Scientist: The target is an archaeal ASCH domain-containing protein: MKKLKFDAKYLSKILSGSKTTTLRLGKKEEYSPGDIVEVYVGNNFIGLAKIKNIKYLKWNELTDDEIKRDGFISKEDLKKDLVQYYGEFPEDAEFTLIEFELI

The starting nanobody, numbered sequentially along its chain, is: QVQLQESGGGLVQPGGSLRLSCAASGFTISTYSMYWVRQAPEKGLEWVSTIAYRNGDTYYADSVKGRFTVSRDNAKNTLYLQMNSLKPEDAAQYYCAKGPRSPSGEGGYYRGQGTQVTVSS

Backbone model:
Amino acid sequence: MKKLKFDAKYLSKILSGSKTTTLRLGKKEEYSPGDIVEVYVGNNFIGLAKIKNIKYLKWNELTDDEIKRDGFISKEDLKKDLVQYYGEFPEDAEFTLIEFELI
Amino acid sequence: QVQLQESGGGLVQPGGSLRLSCAASGFTISTYSMYWVRQAPEKGLEWVSTIAYRNGDTYYADSVKGRFTVSRDNAKNTLYLQMNSLKPEDAAQYYCAKGPRSPSGEGGYYRGQGTQVTVSS
């Protein structure tokens, strides 16, 4: 079964539902709407989730609503977080926005 | 308060069967996704099976598909795992767990103390 892994700092946001998406660098074609995936936060399995939606977009196409659903208050805060994982990336870098719902 | 009590573990020969039970109190199991997970010595925690609160859909890890069956008895507030055709690699401490999502606002992920399954010739 496919997995979604998150940094431990997102646990409360994922459990509360304030983070219902994740943004992954590149075109992640291994996920499809309807997939059931294992969710790990830090090193802890916390449950299964259903993939609700997959959107491929460039960094410069990301909307304020999408940033908020990803659990961030601003695009700048989100970029600082992503740079820690991916390093600097151009404004037209391709991302996969994955919407998930814990089941 | 939420409590989960697993039982039904024991020693069985390869090819044998066991039925695990998980008695729940402090919440209604039909309103949450319920999980079976297991941990073998020197291994990580492995997902085994889920019964989802929506429509009662069931899901299984590839290693147990066709051999294990998860079910629940809502009147007894009890989750079950029927384990057939047991293999040595199934030996582990088995836990049931209440899923993290609360439909009525109370959250939390809870796991019982587990029950031991031993498979030996």

Colleague: All the structures and binding effects here come from computation rather than measurement.

Scientist: What does p.Ser33Phe + p.Pro100Glu do to the nanobody?

Colleague: It is predicted to weaken binding. CDR1 gains an aromatic ring and CDR3 trades a rigid proline for an acid, but neither this variant nor the start docks reliably, so contacts offer no explanation.

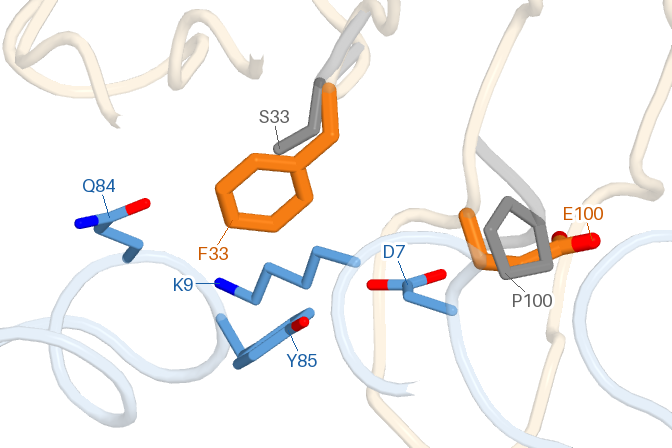
Changes p.Ser33Phe + p.Pro100Glu near target Asp7, Lys9, Gln84 and Tyr85, with the old binder overlaid on the new pose (old side chains gray, new orange, target blue). Each close-up shows one of several predicted models, with close polar atoms joined by dashes; the text counts only contacts that most of the models share.

Scientist: And p.Ala52Val + p.Tyr109Phe?

Colleague: That is predicted to be neutral. Adding bulk in CDR2 and removing a hydroxyl in CDR3 leaves the placement uncertain, and the start remains the working design.

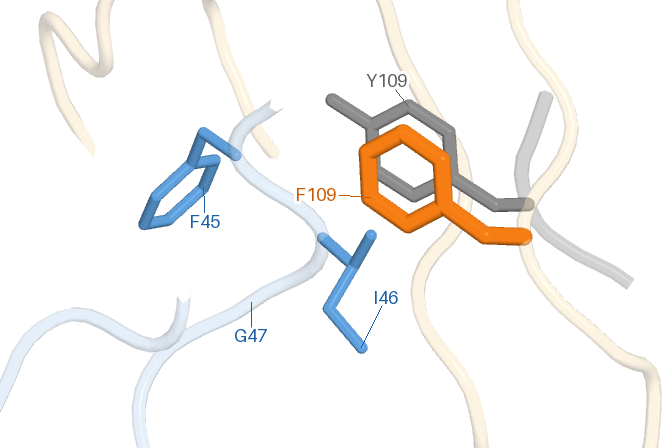
Change p.Tyr109Phe with target Phe45, Ile46 and Gly47.

Scientist: What about p.Arg101Ser + p.Tyr109Met?

Colleague: It is expected to make no real difference. CDR3 loses a positive charge and a ring, still without a dependable pose.

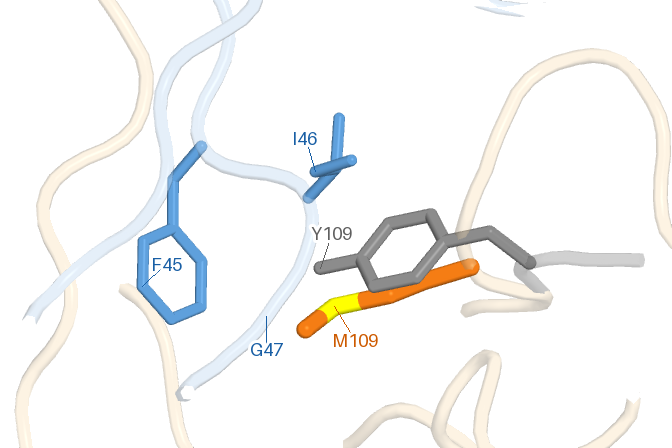
Change p.Tyr109Met with target Phe45, Ile46 and Gly47.

Scientist: How does p.Ser33Lys + p.Tyr109Arg fare?

Colleague: The variant is less likely to bind, by the model. Both new side chains are long and positive, but no reliable complex shows what they meet.

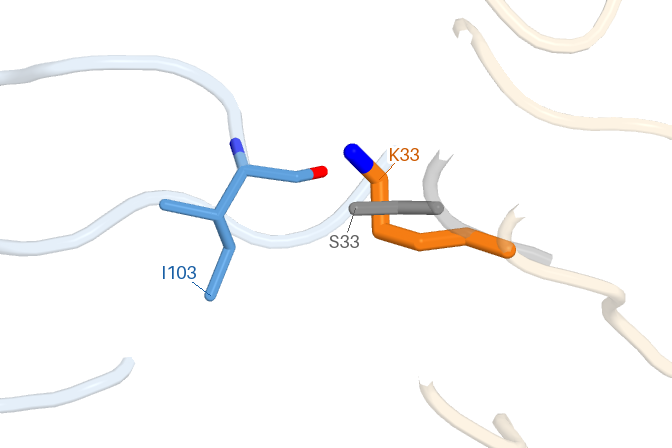
Change p.Ser33Lys with target Ile103.

Scientist: And p.Tyr35Leu + p.Tyr53Leu?

Colleague: This is expected to hurt. Tyrosines in CDR1 and CDR2 become smaller, purely aliphatic residues, and the docking stays unresolved.

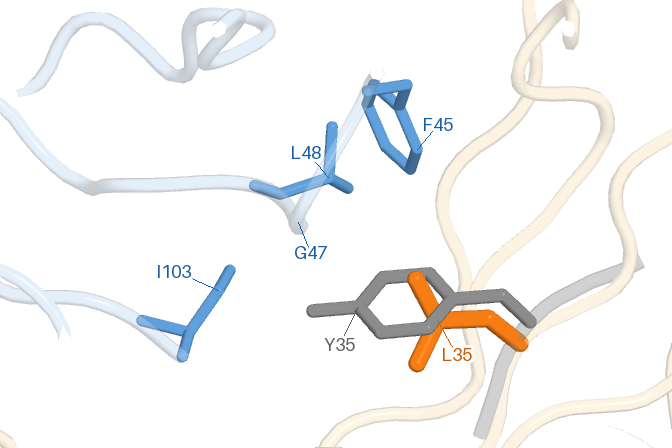
Change p.Tyr35Leu with target Phe45, Gly47, Leu48 and Ile103.

Scientist: What does p.Tyr53Met do alone?

Colleague: It is predicted to be deleterious. Tyrosine seems preferable to flexible methionine at this CDR2 position, though there are no trustworthy contacts to say why.

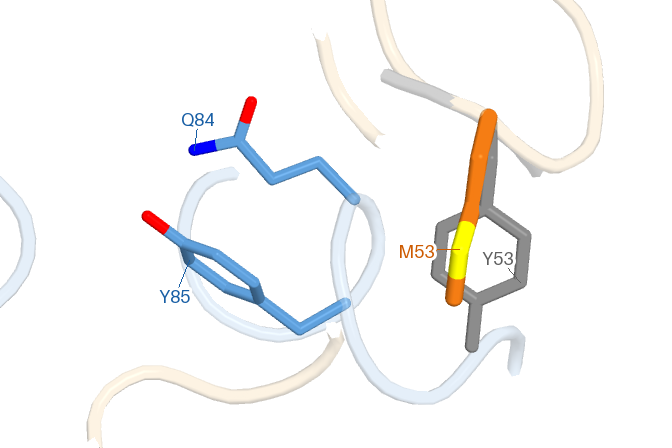
Change p.Tyr53Met near target Gln84 and Tyr85, with the old binder overlaid on the new pose.

Scientist: What about p.Ser33Tyr + p.Arg54Glu?

Colleague: The pair is predicted to boost binding greatly and becomes the working design. A credible pose emerges, with binder Tyr33 resting against target Ile103 and binder Glu54, in CDR2, grazing target Lys50. A ring offers isoleucine more nonpolar surface than serine does, and an acid should suit a nearby lysine better than arginine. Either could matter, since this round does not separate them.

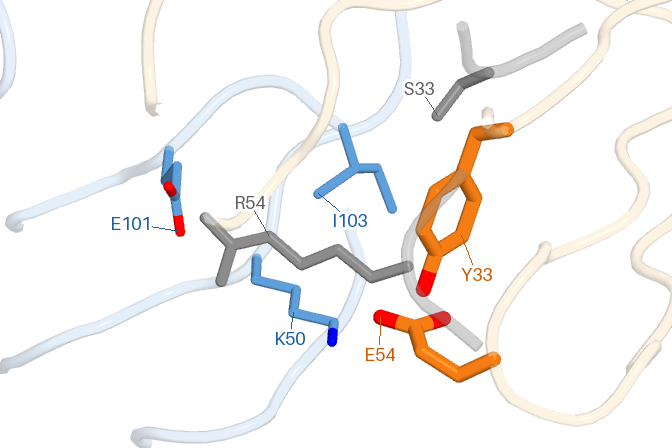
Changes p.Ser33Tyr + p.Arg54Glu with target Lys50, Glu101 and Ile103.

Scientist: On that background, what does p.Gly99Leu do?

Colleague: It is predicted to weaken binding sharply. Gly99 in CDR3 just brushes target Ile103, and with leucine the pose becomes unreliable. There may be too little room for a side chain, or the loop may need glycine's backbone freedom.

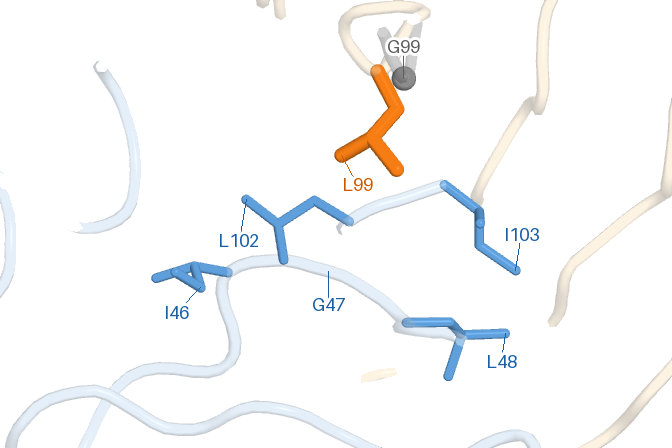
Change p.Gly99Leu overlaid on the earlier pose, with target Ile46, Leu48, Leu102 and Ile103.

Scientist: And p.Glu106Ile?

Colleague: That is predicted to be beneficial, and it joins the working design. Neither residue at this CDR3 position keeps a steady hold on the target. However, binder Arg101 gains a salt bridge to target Glu101 and packing against Ile103, while also approaching the like-charged target Lys50. The effect looks indirect, perhaps through a shift in how the loop sits.

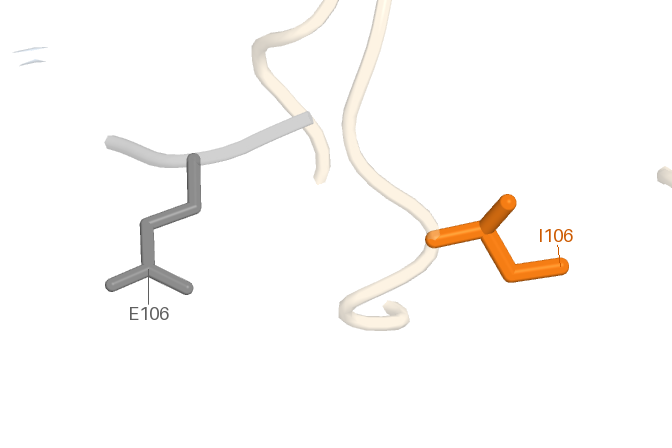
Change p.Glu106Ile, with the old binder overlaid on the new pose and no target residue close enough to draw.

Scientist: How about p.Tyr35Phe + p.Arg101Leu?

Colleague: By the model, this variant is far less likely to bind. Binder Tyr35 lies against target Phe45, Gly47, Leu48 and Ile103, hydrogen bonding to the backbone of Leu48 and Ile103. Phenylalanine lacks the hydroxyl for such bonds, and leucine cannot replace Arg101's salt bridge. No dependable pose survives, and either loss could be responsible.

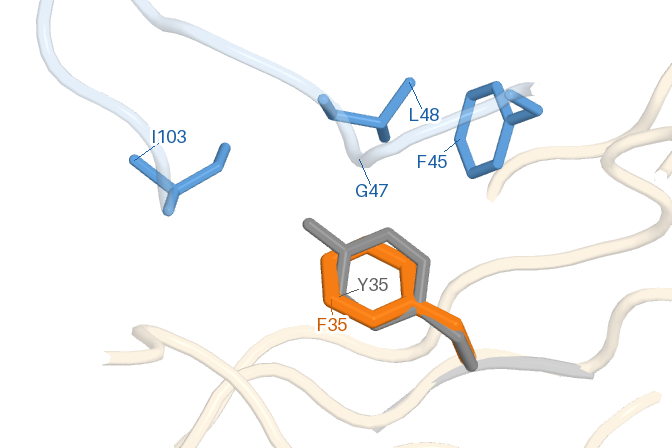
Change p.Tyr35Phe overlaid on the earlier pose, with target Phe45, Gly47, Leu48 and Ile103.

Scientist: What happens with p.Gly99Glu?

Colleague: It is expected to hurt badly. The light contact with target Ile103 gives way to uncertain docking. Since an acid and a hydrophobe both fare poorly here, size or backbone shape is a likelier cause than charge alone.

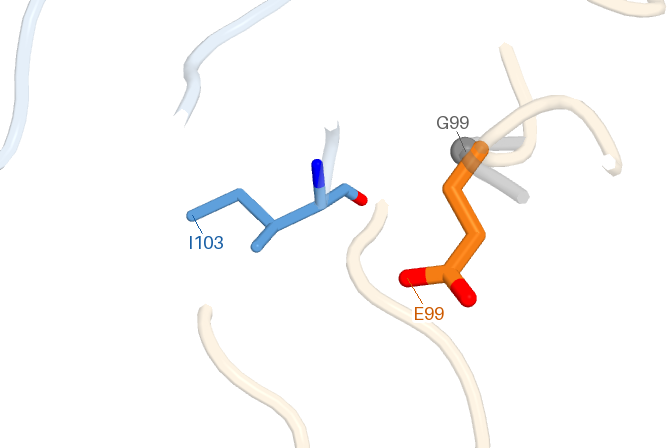
Change p.Gly99Glu overlaid on the earlier pose, with target Ile103.

Scientist: And p.Tyr59Trp + p.Arg101Ser?

Colleague: Together they are predicted to diminish binding greatly. Tyr59 in CDR2 sits against target Met1 and Leu48, where tryptophan may be too bulky, while serine cannot reproduce Arg101's reach or its charge pairing with target Glu101. The variant has no reliable placement, and the blame cannot be divided.

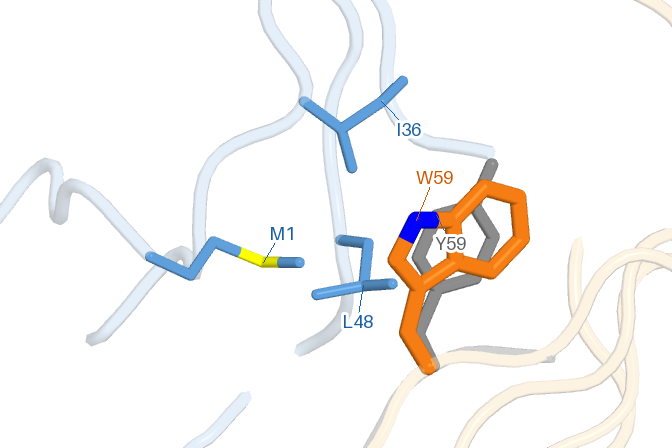
Change p.Tyr59Trp overlaid on the earlier pose, with target Met1, Ile36 and Leu48.

Scientist: What about p.Tyr33Val + p.Pro100Trp?

Colleague: That is predicted to be strongly deleterious. Valine keeps Tyr33's contact with target Ile103. Binder Pro100 lies against target Leu102 and Ile103, whereas tryptophan meets Leu15, Ile46, Gly47 and Leu102, the patch binder Tyr109 covers. The pose shifts, separating Tyr109 from target Ile46 and binder Tyr35 from target Ile103. The large ring may be competing with its own neighbors.

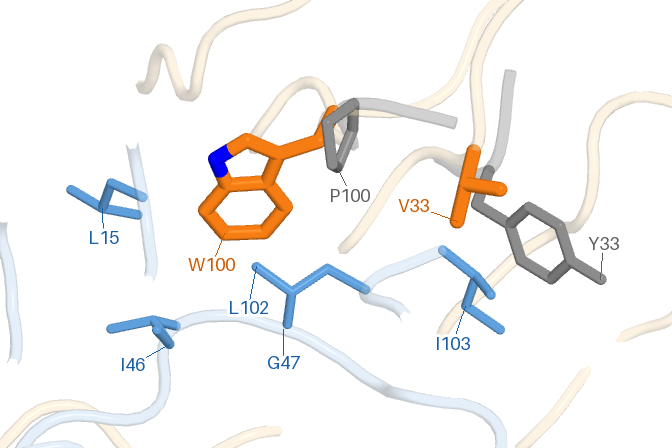
Changes p.Tyr33Val + p.Pro100Trp with target Leu15, Ile46, Gly47, Leu102 and Ile103.

Scientist: How does p.Gly99Arg + p.Tyr109Ala fare?

Colleague: Binding is predicted to weaken substantially. Arg99 packs against target Ile46 and hydrogen bonds to its backbone, but Ala109 loses the tyrosine's hydrophobic patch. The binder shifts, and its Pro100 leaves target Leu102 and Ile103. The new hydrogen bond apparently cannot make up for the lost packing.

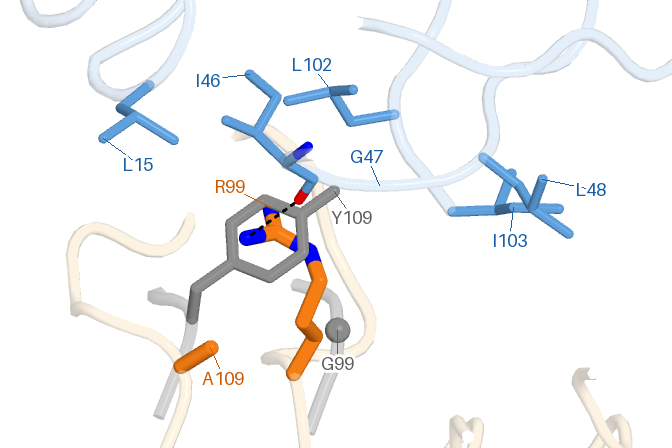
Changes p.Gly99Arg + p.Tyr109Ala with target Leu15, Ile46, Leu102 and Ile103.

Scientist: And p.Tyr59Asp + p.Tyr109Val?

Colleague: This is expected to hurt severely. Both rings cover largely nonpolar target surface, and without them the docking is uncertain. Aspartate would put a charge beside target Met1 and Leu48, and valine is probably too short to span target Leu15, Ile46 and Leu102.

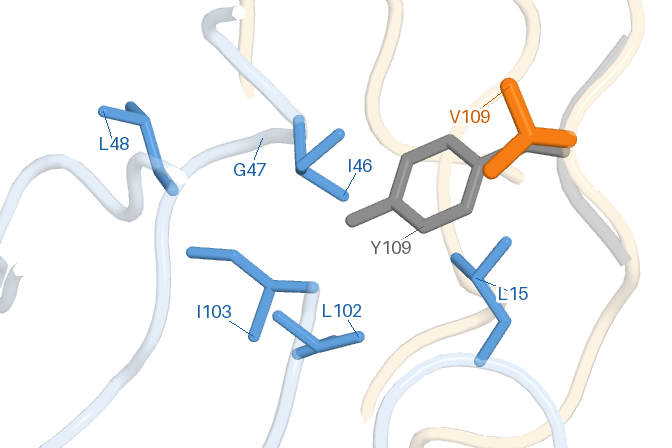
Change p.Tyr109Val overlaid on the earlier pose, with target Leu15, Ile46, Gly47 and Leu102.

Scientist: What does p.Glu54Ile + p.Tyr109Phe do?

Colleague: It is predicted to diminish binding sharply. Binder position 54 has no steady contact in either the working design or this variant. Phe109 retains target Ile46 but loses Leu15, Gly47 and Leu102, while binder Tyr35 and Pro100 both lose their packing on target Ile103. That looser fit may explain the drop.

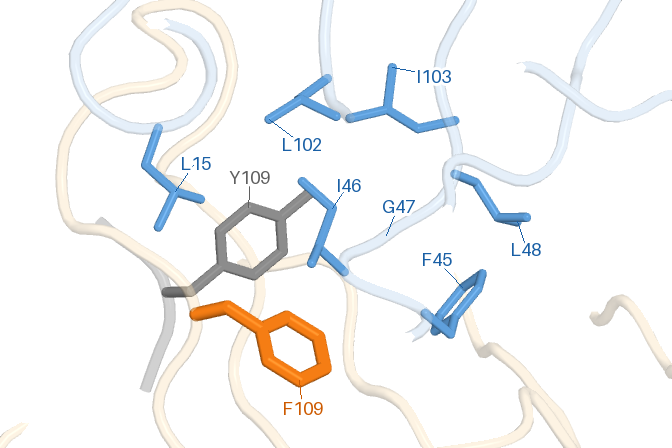
Change p.Tyr109Phe with target Leu15, Ile46, Gly47, Leu102 and Ile103.

Scientist: And p.Asn55Gly + p.Tyr109Phe?

Colleague: The model makes this variant much less likely to bind. Position 55 in CDR2 has no steady contact before or after. Phe109 settles on target Phe45 and Ile46, and binder Tyr35 again loses its packing on target Ile103. These two rounds suggest that Tyr109's hydroxyl matters, though neither isolates it. The earlier neutral pair containing Phe109 may simply have had no settled interface to disturb.

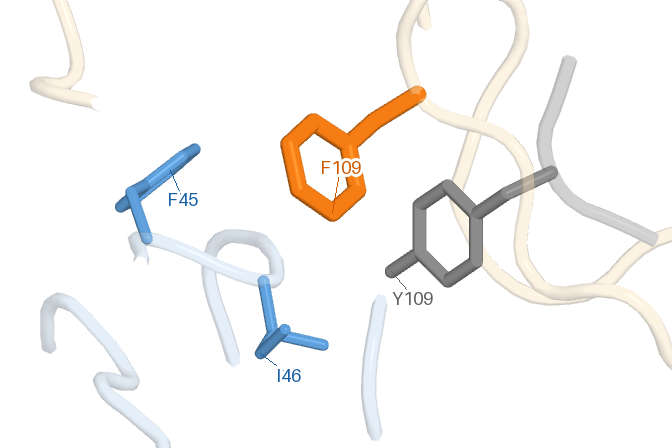
Change p.Tyr109Phe near target Phe45 and Ile46, with the old binder overlaid on the new pose.

Scientist: What about p.Tyr35Leu + p.Tyr109Val?

Colleague: The pair is predicted to be highly deleterious, and no reliable pose remains. Leucine cannot supply Tyr35's hydrogen bonds to the target backbone, and both replacements probably cover less hydrophobic surface than the rings.

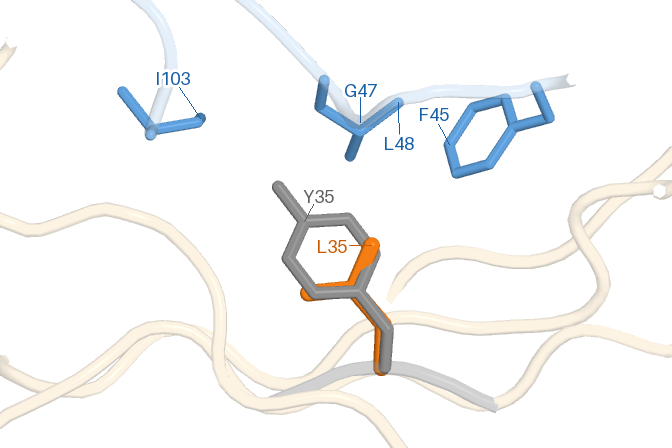
Change p.Tyr35Leu overlaid on the earlier pose, with target Phe45, Gly47, Leu48 and Ile103.

Scientist: Which design comes out best overall?

Colleague: The one carrying p.Ser33Tyr + p.Arg54Glu + p.Glu106Ile. By the model it is far more likely to bind than the start, with moderate confidence in its interface. Its sequence is: QVQLQESGGGLVQPGGSLRLSCAASGFTISTYYMYWVRQAPEKGLEWVSTIAYENGDTYYADSVKGRFTVSRDNAKNTLYLQMNSLKPEDAAQYYCAKGPRSPSGIGGYYRGQGTQVTVSS

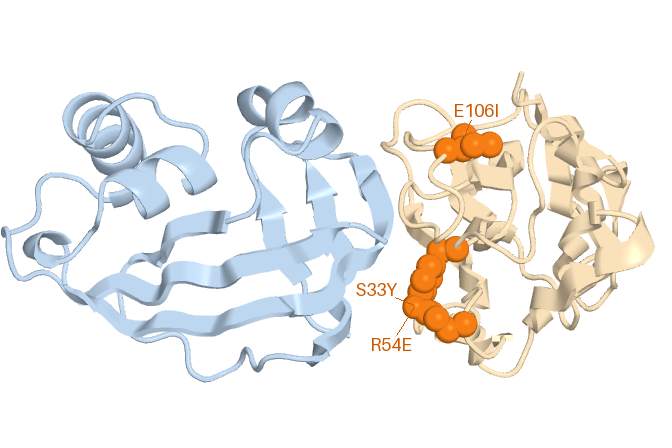
The final complex, with the target pale blue, the binder pale orange and side chains that differ from the start as orange spheres.

Scientist: So what does this target want from a binder?

Colleague: The predictions favor aromatic cover over its hydrophobic strands and their surroundings. Binder Tyr35 combines packing with hydrogen bonds to the backbone of target Leu48 and Ile103. Binder Tyr109 spans target Leu15, Ile46, Gly47 and Leu102, Tyr59 covers target Met1 and Leu48, and Tyr33 and Pro100 meet target Ile103.

The framework contributes too, although no round tests it. Its Val37 and Trp47 lie against target Phe45, and its Leu45 forms a backbone hydrogen bond with that same residue.

In CDR3, the predictions favor glycine at 99, compact proline at 100, arginine at 101 to pair with target Glu101, and isoleucine over glutamate at 106. They disfavor bulk at 99, and combinations that enlarge Pro100, remove Arg101 or replace the interface tyrosines, even with phenylalanine. Apart from those at 99 and 106, these preferences rest on paired changes, so each is less certain on its own.